An aspartate on a helix stands out at this site, placing a negative charge beside a largely hydrophobic surface. It belongs to the target, a NIF system FeS cluster assembly NifU C-terminal domain-containing protein from the PVC group. The binder is an antibody Fv.

Target sequence: MKGIIYMEKKIRDMLEELRVHLQADGGDLEVVKIDGKNVDLRLKGACGCCPHATMTIKDGIQRILREKIDKDIVVERVE

Starting design: VH: QVQLVQSGAEVKKPGASVKVSCKASGYTRSIVYIHWVRQAPGQGLEWMGYIIPQYSVTKYNEKFKGKATMTSDTSASTAYMELSSLRSDDTAVYYCARYTLIRNYFRYWGQGTTVTVSS VL: DIVMTQSPSTLSASVGDRVTITCKASQSIDNFLAWYQQKPGKAPKLLISDASSLQSGVPSRFSGSGSGTEFTLTISSLQPDDFATYFCQQYDVYPYTFGQGTKLEIK

Co-folded model of the target and the binder:
């Protein structure tokens, strides 16, 4: 219980840090939902304007979260 | 602007190892990928993998797992690639190249590091 | 792995000629293809991204087209500076892969 809440906070904090870097390239993200290790994101601006950029950004964010927080984190893009 | 400066040429004997450096200069707030690409003499280009130095995230082309080890030192703005158990067919020019999270093609390249493996 | 096949391997042409280099992918890569120019002893230089997007500072005589599995690089009027080796590269899926190259030589 406590570990799941702490995990979700770590994920949210990391995603806020990543927003700064995305904004530098004209993109952004919105956290739609964090449910344990399942993360739903909406990609905005340059991040959301074409399918390949969207898929590459999702994979990159997922790899960063898995390396820094937990190997089983799953990131999904939502509309 | 952005410059990638690599370490100098190396001559090694079979069985040795070599560590190539790639120093990035120029300011960016973007998430940076440093890729490694090799080119054997008279041959085309082969993608070896990448590192995201800011987060120590790596991905290897399966062909080079066990041969190449990618690391970084963010305080020195430097990425490294170590090649182990060198063989003559590891003789190549090794390039580092860079893209950001949103732009995933190679606009910026290092000058290349020639590694020669001979007995 | 996606195999990228370029043709021709070598192309002889004269200044002023229009040339076309073809790149075929072993499966669809949508438009996730880049073209590079490489001169001897130098790193590759990006010319075109996303199959057709000309990079800043690249002469307008260079153009790219195609999608899916077949792509072309066209130089509308060759200049002396254009004699080099050209590579295509897919960046749709890992591992990223390059074509074997096309050497453009002066006739």
């Amino acid at each position: 219980m406590k570990g799941i809440i702490y995990m979700e906070k770590k994920i949210r904090d990391m995603l806020e840090e990543l927003r700064v870097h995305l904004q530098a390239d004209g993109g952004d993200l919105e956290v739609v939902k964090i449910d344990g290790k399942n993360v739903d994101l909406r990609l905005k601006g340059a991040c959301g304007c074409c399918p390949h950029a969207t898929m590459t950004i999702k994979d990159g964010i997922q790899r960063i979260l898995r390396e820094k927080i937990d190997k089983d984190i799953v990131v999904e893009r939502v509309e | 602007q952005v410059q990638l400066v690599q370490s100098g040429a190396e001559v090694k004997k079979p069985g040795a190892s070599v560590k190539v450096s790639c120093k990035a200069s120029g300011y960016t707030r973007s998430i940076v990928y440093i890729h490694w690409v090799r080119q054997a003499p008279g041959q085309g280009l082969e993608w070896m993998g990448y590192i995201i130095p800011q987060y120590s995230v790596t991905k290897y082309n399966e062909k080079f797992k066990g041969k190449a080890t990618m690391t970084s030192d963010t305080s020195a703005s430097t990425a490294y690639m170590e090649l182990s158990s060198l063989r003559s067919d590891d003789t190549a020019v090794y390039y580092c190249a860079r893209y950001t999270l949103i732009r995933n093609y190679f606009r910026y390249w290092g000058q290349g590091t020639t590694v020669t493996v001979s007995s | 792995d996606i195999v990228m096949t370029q043709s021709p391997s070598t192309l002889s042409a004269s200044v002023g000629d229009r040339v076309t280099i073809t790149c075929k992918a072993s499966q669809s890569i949508d438009n996730f293809l880049a073209w590079y120019q490489q001169k001897p002893g130098k790193a590759p230089k990006l010319l075109i991204s996303d199959a057709s997007s000309l990079q800043s500072g690249v002469p307008s005589r260079f153009s790219g087209s195609g999608s899916g599995t077949e792509f072309t690089l066209t130089i509308s009027s060759l200049q002396p500076d254009d004699f080099a080796t050209y590579f295509c590269q897919q960046y749709d899926v890992y591992p990223y892969t390059f074509g074997q190259g096309t050497k453009l030589e002066i006739k």

All structures and effects on binding described here are computed, not measured, and rest on a structure prediction model's assessment of the interface. Numbering runs sequentially along each chain, not by an antibody scheme. Binder residues carry VH or VL, and unprefixed residues are the target's. Each step starts from the baseline, the best design so far.

## Step 1: VH 31 and VL 32

Problem: VH Ile31 rests against Leu18 and His21, and VL Phe32 against His52. What do VH I31Q and VL F32H do together?

Solution: The predicted effect is strongly negative, and the baseline stays. The model finds no reliable placement for the antibody. Putting a polar amide against Leu18 may be costly, but either change could be responsible.

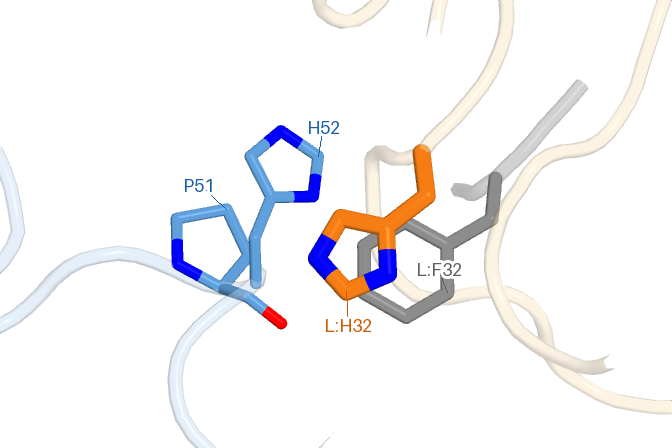
VL F32H is shown with the old side chain gray, the new one orange, and target Pro51 and His52 blue. Dashes in these pictures mark polar contacts in a single prediction; the discussion ignores those that don't recur across predictions.

## Step 2: VL 32

Problem: What if VL F32N alone removes the ring lying against His52?

Solution: The change is predicted to be neutral and is not kept. VL Asn32 still meets His52, so an aromatic ring seems unnecessary here. This casts suspicion on VH I31Q in the previous step.

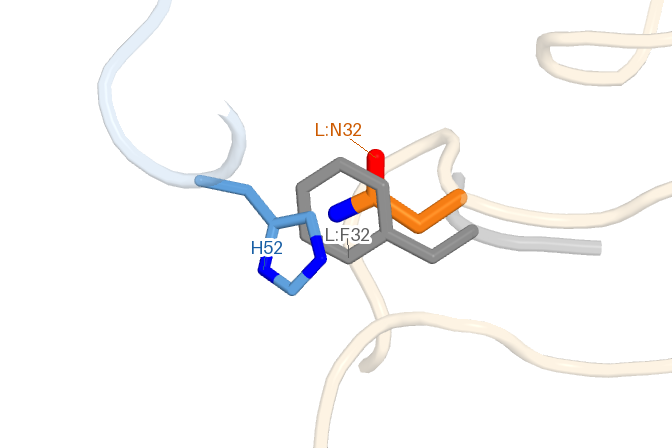
VL F32N appears beside target His52.

## Step 3: VH 54 and 55

Problem: In CDR-H2, VH Gln54 grazes His21, while VH Tyr55 contacts Met14, Leu18, Ile64 and Lys68 and hydrogen-bonds to Glu17. How do VH Q54R and VH Y55V fare?

Solution: The pair ranks far lower and is dropped. No dependable complex emerges. Valine is probably too short to span the two helices that tyrosine touches, although the new arginine may also contribute.

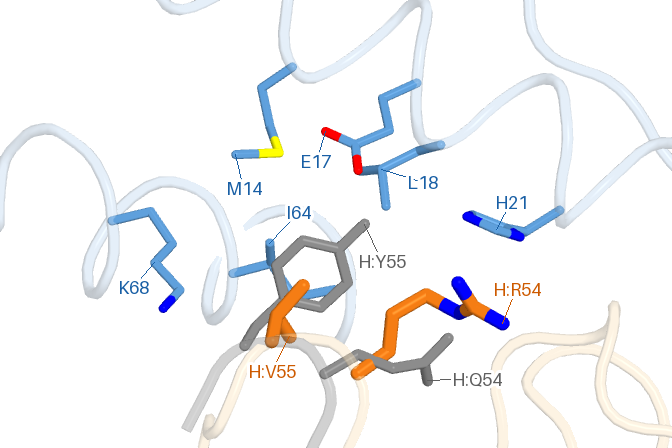
VH Y55V and VH Q54R are shown with target Met14, Glu17, Leu18, His21, Ile64 and Lys68.

## Step 4: VH 30 and 101

Problem: VH Ser30 in CDR-H1 hydrogen-bonds to Asp25, and VH Leu101 in CDR-H3 touches Leu22 and Ile57. What follows from VH S30A with VH L101M?

Solution: The calculation strongly favors the pair, which becomes the baseline. VH Ala30 sits against Asp25. VH Met101 contacts Thr56, Gly60 and Ile61, with a backbone hydrogen bond to Thr56. Flexible methionine plausibly fits the space that glycine leaves on the helix, but the two changes share the credit.

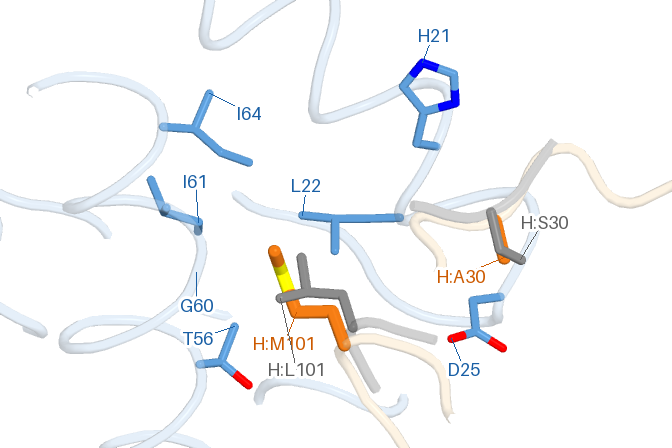
VH L101M and VH S30A appear with target Leu22, Asp25, Thr56, Gly60 and Ile61.

## Step 5: VH 50 and 57

Problem: VH Tyr50 hydrogen-bonds to Asp59 and Arg63, and VH Val57 lies against Arg63, Ile64 and Glu67. What happens when VH Y50W and VH V57L enlarge both?

Solution: The result is computed to be unfavorable, so neither is kept. VH Trp50 touches Arg63 without either hydrogen bond, while VH Leu57 retains valine's partners. VH Ile52 loses Ile64 and VH Lys59 loses its packing with Arg63, suggesting that the added bulk displaces CDR-H2.

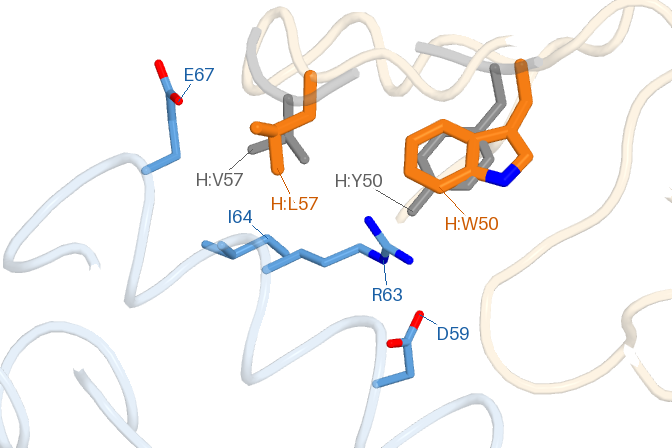
VH V57L and VH Y50W are drawn with target Asp59, Arg63, Ile64 and Glu67.

## Step 6: VH 30

Problem: VH Ala30 rests on Asp25. How does the polar change VH A30N compare?

Solution: It is predicted to be strongly deleterious, and alanine stays. VH Asn30 keeps the contact and adds a hydrogen bond to Asp25, so the contacts alone do not explain the drop. Fitting a larger amide here and stripping away its water may cost more than the bond returns.

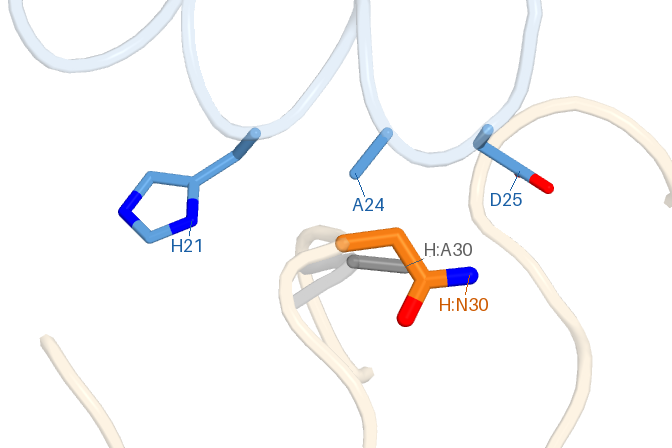
VH A30N is shown near target His21, Ala24 and Asp25.

## Step 7: VH 29 and VL 32

Problem: VH Arg29 hydrogen-bonds to His21 through its backbone, and VL Phe32 now touches Pro51 and His52. What comes of VH R29P with VL F32G?

Solution: The predicted effect is positive, and both join the baseline. VH Pro29 keeps the backbone bond and adds contact with Ala24. VL Gly32 hardly reaches His52, but VL Asn31 gains a hydrogen bond to it. Some contacts disappear, including the bond from VH Tyr50 to Arg63. Proline may steady CDR-H1 while glycine lets CDR-L1 adjust, though neither is tested alone.

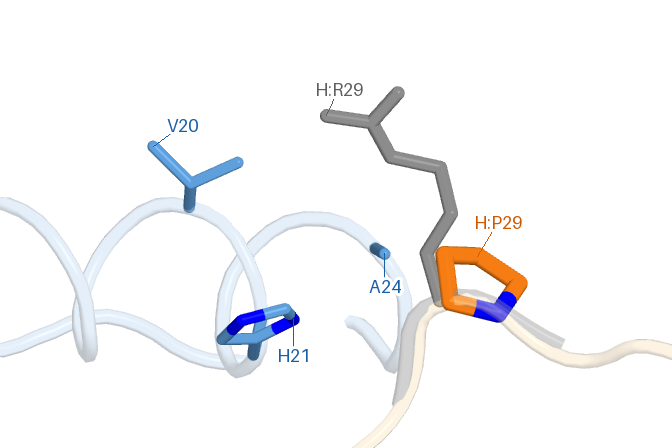
VH R29P appears with target Val20, His21 and Ala24.

## Step 8: VL 96

Problem: VL Tyr96 in CDR-L3 only brushes Thr56. What is the effect of removing its hydroxyl with VL Y96F?

Solution: The design ranks lower and is set aside. VL Phe96 meets Met55 and several VH contacts appear, but VH Met101 loses Ile57 and Ile61, and VH Asn104 loses its hydrogen bond to Thr56. The hydroxyl may help position CDR-H3.

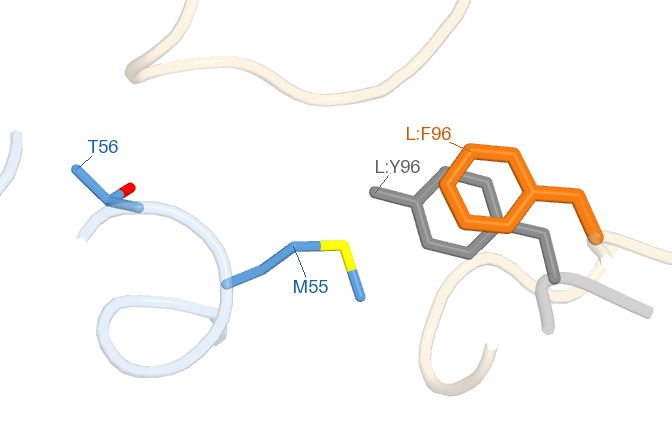
VL Y96F is drawn beside target Met55 and Thr56.

## Step 9: VH 57

Problem: VH Val57 contacts Arg63, Ile64 and Glu67. What does VH V57T, which swaps a methyl for a hydroxyl, do?

Solution: It is heavily disfavored by the calculation, so valine remains. VH Thr57 touches Arg63 and Ile64 but loses Glu67. Since the shape hardly changes, polarity is the likely cause: isoleucine and the carbon stems of charged residues can form a surface that prefers a nonpolar partner.

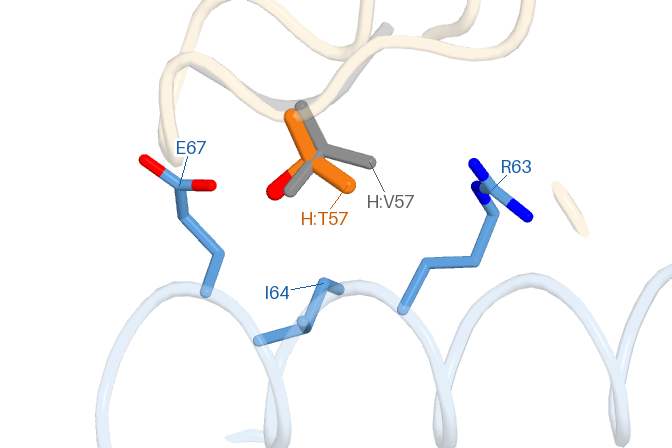
VH V57T is shown with target Arg63, Ile64 and Glu67.

## Step 10: VH 99

Problem: VH Tyr99 in CDR-H3 makes only glancing contact with Thr56. How does VH Y99S fare?

Solution: It is predicted to be beneficial and enters the baseline. VH Ser99 has no consistent target contact, but VH Asn104 gains a hydrogen bond to His52. The benefit seems indirect, perhaps because removing the ring gives the loop room to settle.

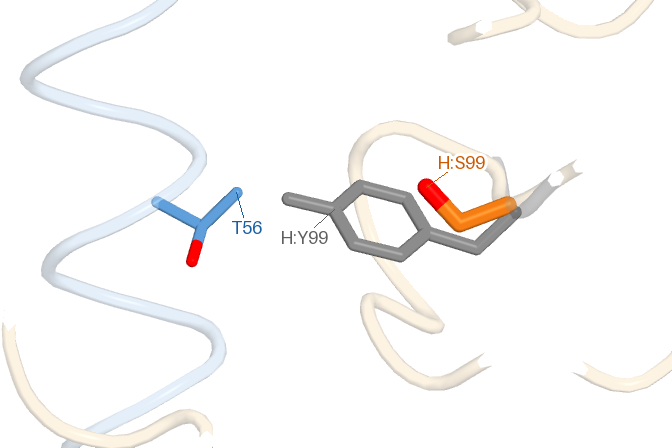
VH Y99S appears with target Thr56.

## Step 11: VH 101 and 104

Problem: VH Met101 now lies against Leu22, Ile57 and Gly60, while VH Asn104 hydrogen-bonds to His52 and Thr56. What results from VH M101L with VH N104T?

Solution: The predicted effect is negative, and the baseline holds. VH Leu101 reaches the same partners, while VH Thr104 touches Thr56 but makes neither bond. The lost bonds or a poorer fit of branched leucine could account for this.

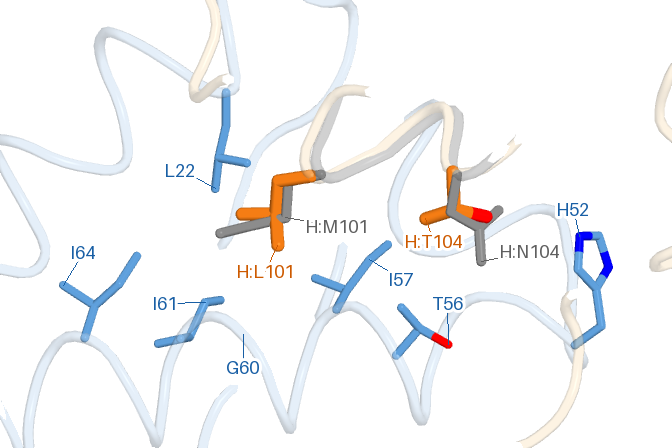
VH M101L and VH N104T are drawn with target Leu22, His52, Thr56, Ile57 and Gly60.

## Step 12: VH 30 and 101 again

Problem: VH Ala30 touches Asp25, and VH Met101 touches Leu22, Ile57 and Gly60. What if VH A30S and VH M101L restore the starting residues?

Solution: The reversal ranks lower and is discarded. VH Ser30 regains its hydrogen bond to Asp25, and VH Leu101 misses Gly60. This agrees with step 4 and suggests that fit matters more than that bond, though the two positions are again tested together.

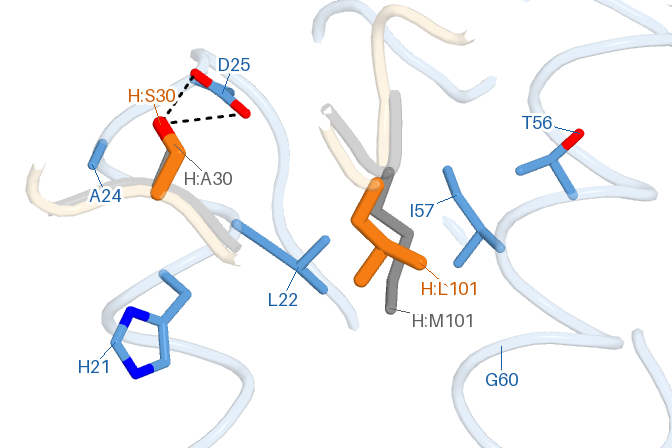
VH M101L and VH A30S are shown with target Leu22, Asp25, Ile57 and Gly60.

## Step 13: VH 55 and VL 30

Problem: VH Tyr55 covers Met14, Leu18, Ile64 and Lys68 and bonds to Glu17, while VL Asp30 touches Pro51. How do VH Y55W and VL D30T compare?

Solution: The pair ranks about level with the baseline and is not adopted. VH Trp55 keeps Leu18, Ile64 and Lys68, trading Met14 and Glu17 for His21. VL Thr30 still meets Pro51. Another large ring can apparently stand in for tyrosine.

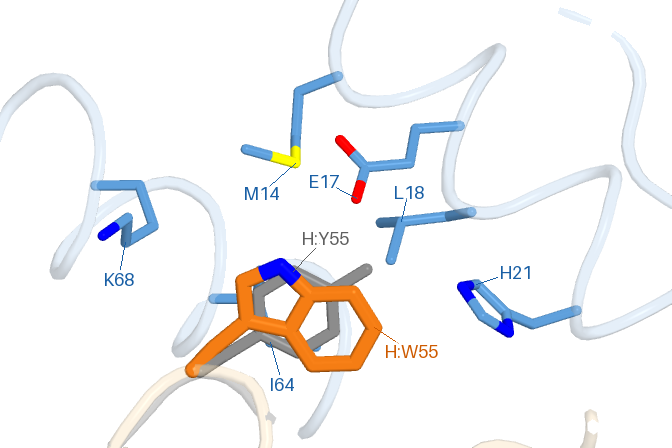
VH Y55W appears among target Met14, Glu17, Leu18, His21, Ile64 and Lys68.

## Step 14: VH 104

Problem: VH Asn104 hydrogen-bonds to both His52 and Thr56. What does shortening it with VH N104S do?

Solution: The predicted effect is neutral, and asparagine stays. VH Ser104 bonds only to Thr56, so the His52 bond looks dispensable. Losing that bond alone is therefore unlikely to explain step 11.

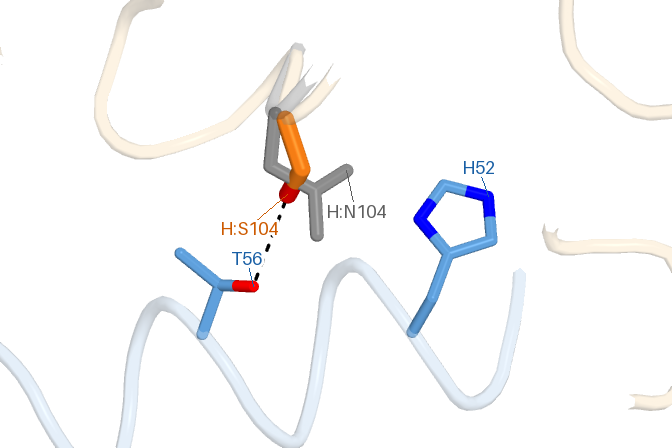
VH N104S is drawn with target His52 and Thr56.

## Step 15: VH 54 and 56

Problem: VH Gln54 now hydrogen-bonds to His21, and VH Ser56 skims Glu67. What follows from VH Q54T with VH S56Y?

Solution: The calculation shows no clear preference, leaving the baseline in place. VH Thr54 has no lasting target contact, and VH Tyr56 still scarcely reaches Glu67. Both positions appear peripheral, unless their effects cancel.

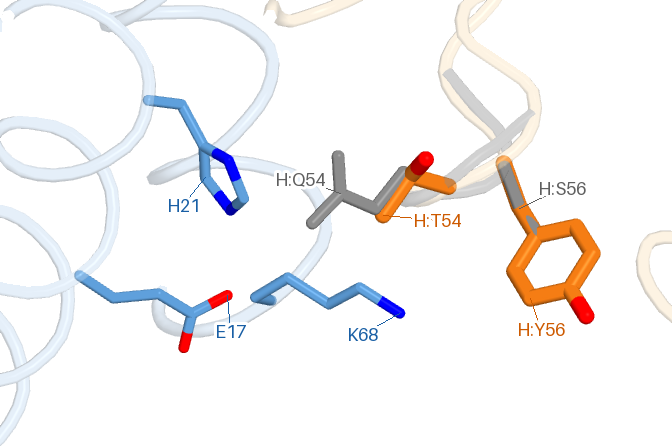
VH Q54T and VH S56Y are shown with target Glu17, His21 and Lys68.

## Step 16: VH 100 and VL 50

Problem: VH Thr100 hydrogen-bonds to Asp25, and VL Asp50 in CDR-L2 to His52. What happens with VH T100L and VL D50S?

Solution: Together they are predicted to be neutral and are not carried forward. VH Leu100 leans on Asp25, VH Met101 gains a backbone bond to it, and VL Ser50 bonds to the backbone of Cys49. Meanwhile VH Asn104 loses its His52 bond and VL Asp30 leaves Pro51. Gains and losses seem to balance.

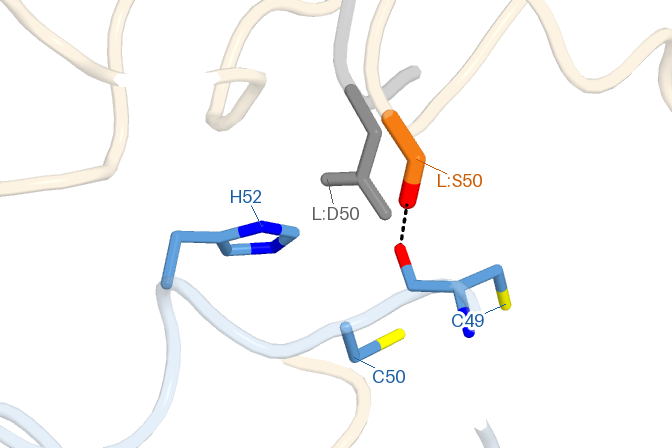
VL D50S appears with target Cys49, Cys50 and His52.

## Step 17: VH 55 and 104

Problem: VH Tyr55 bonds to Glu17 and bridges the patch around Leu18 and Ile64, while VH Asn104 bonds to His52 and Thr56. How does VH Y55W fare with VH N104Q?

Solution: The design ranks about the same, so the baseline stands. VH Trp55 repeats its contacts from step 13, VH Gln104 touches Thr56 without either bond, and VH Ile31 gains Leu22. Packing may compensate for the missing hydrogen bonds.

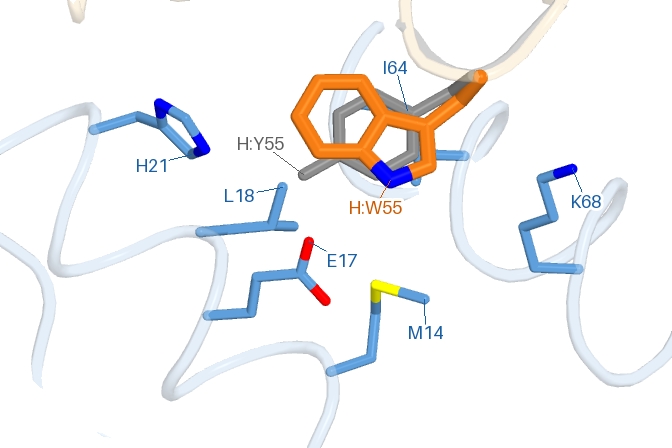
VH Y55W is drawn with target Met14, Glu17, Leu18, His21, Ile64 and Lys68.

## Step 18: VH 55 and VL 30 again

Problem: VH Tyr55 contacts Met14, Glu17, Leu18, Ile64 and Lys68, and VL Asp30 contacts Pro51. What do VH Y55E and VL D30I do?

Solution: They are computed to be highly unfavorable and are rejected. The model cannot settle on a binding arrangement. Glutamate would put a charge on a hydrophobic patch beside the like-charged Glu17, a plausible cause, although VL D30I cannot be excluded.

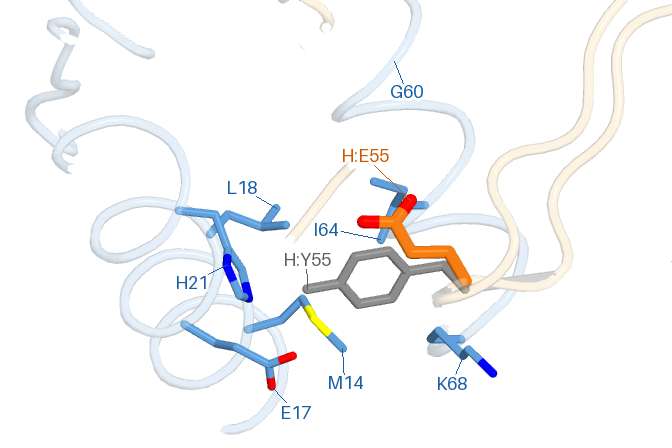
VH Y55E is laid onto the baseline pose with target Met14, Glu17, Leu18, His21, Ile64 and Lys68.

## What this target wants

The best design comes from step 10 and carries VH R29P, VH S30A, VH Y99S, VH L101M and VL F32G. It ranks far higher than the start, and its interface is predicted with confidence.

Final design: VH: QVQLVQSGAEVKKPGASVKVSCKASGYTPAIVYIHWVRQAPGQGLEWMGYIIPQYSVTKYNEKFKGKATMTSDTSASTAYMELSSLRSDDTAVYYCARSTMIRNYFRYWGQGTTVTVSS VL: DIVMTQSPSTLSASVGDRVTITCKASQSIDNGLAWYQQKPGKAPKLLISDASSLQSGVPSRFSGSGSGTEFTLTISSLQPDDFATYFCQQYDVYPYTFGQGTKLEIK

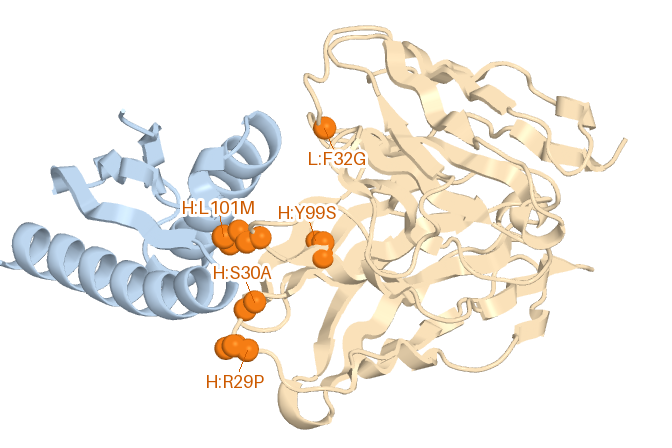
The final complex shows the target in pale blue and the binder in pale orange, with side chains that differ from the start as orange spheres.

The predictions favor an interface carried mainly by VH. Against the helices, they prefer a large aromatic at VH 55, nonpolar valine at VH 57 and, judging from paired changes, methionine at VH 101. Around Asp25, the favored design has small alanine at VH 30, flanked by VH Pro29 and VH Ile31. VH Ile102 supplies further packing and VH Arg103 a salt bridge to Asp25, though neither is varied.

Behind these contacts, the calculation prefers serine to tyrosine at VH 99 and tyrosine to phenylalanine at VL 96. It tolerates smaller residues at VL 32 and serine or glutamine at VH 104. It disfavors asparagine at VH 30 and threonine at VH 57, along with the pairs that remove the ring at VH 55, make VH 31 polar or enlarge VH 50 and VH 57 together.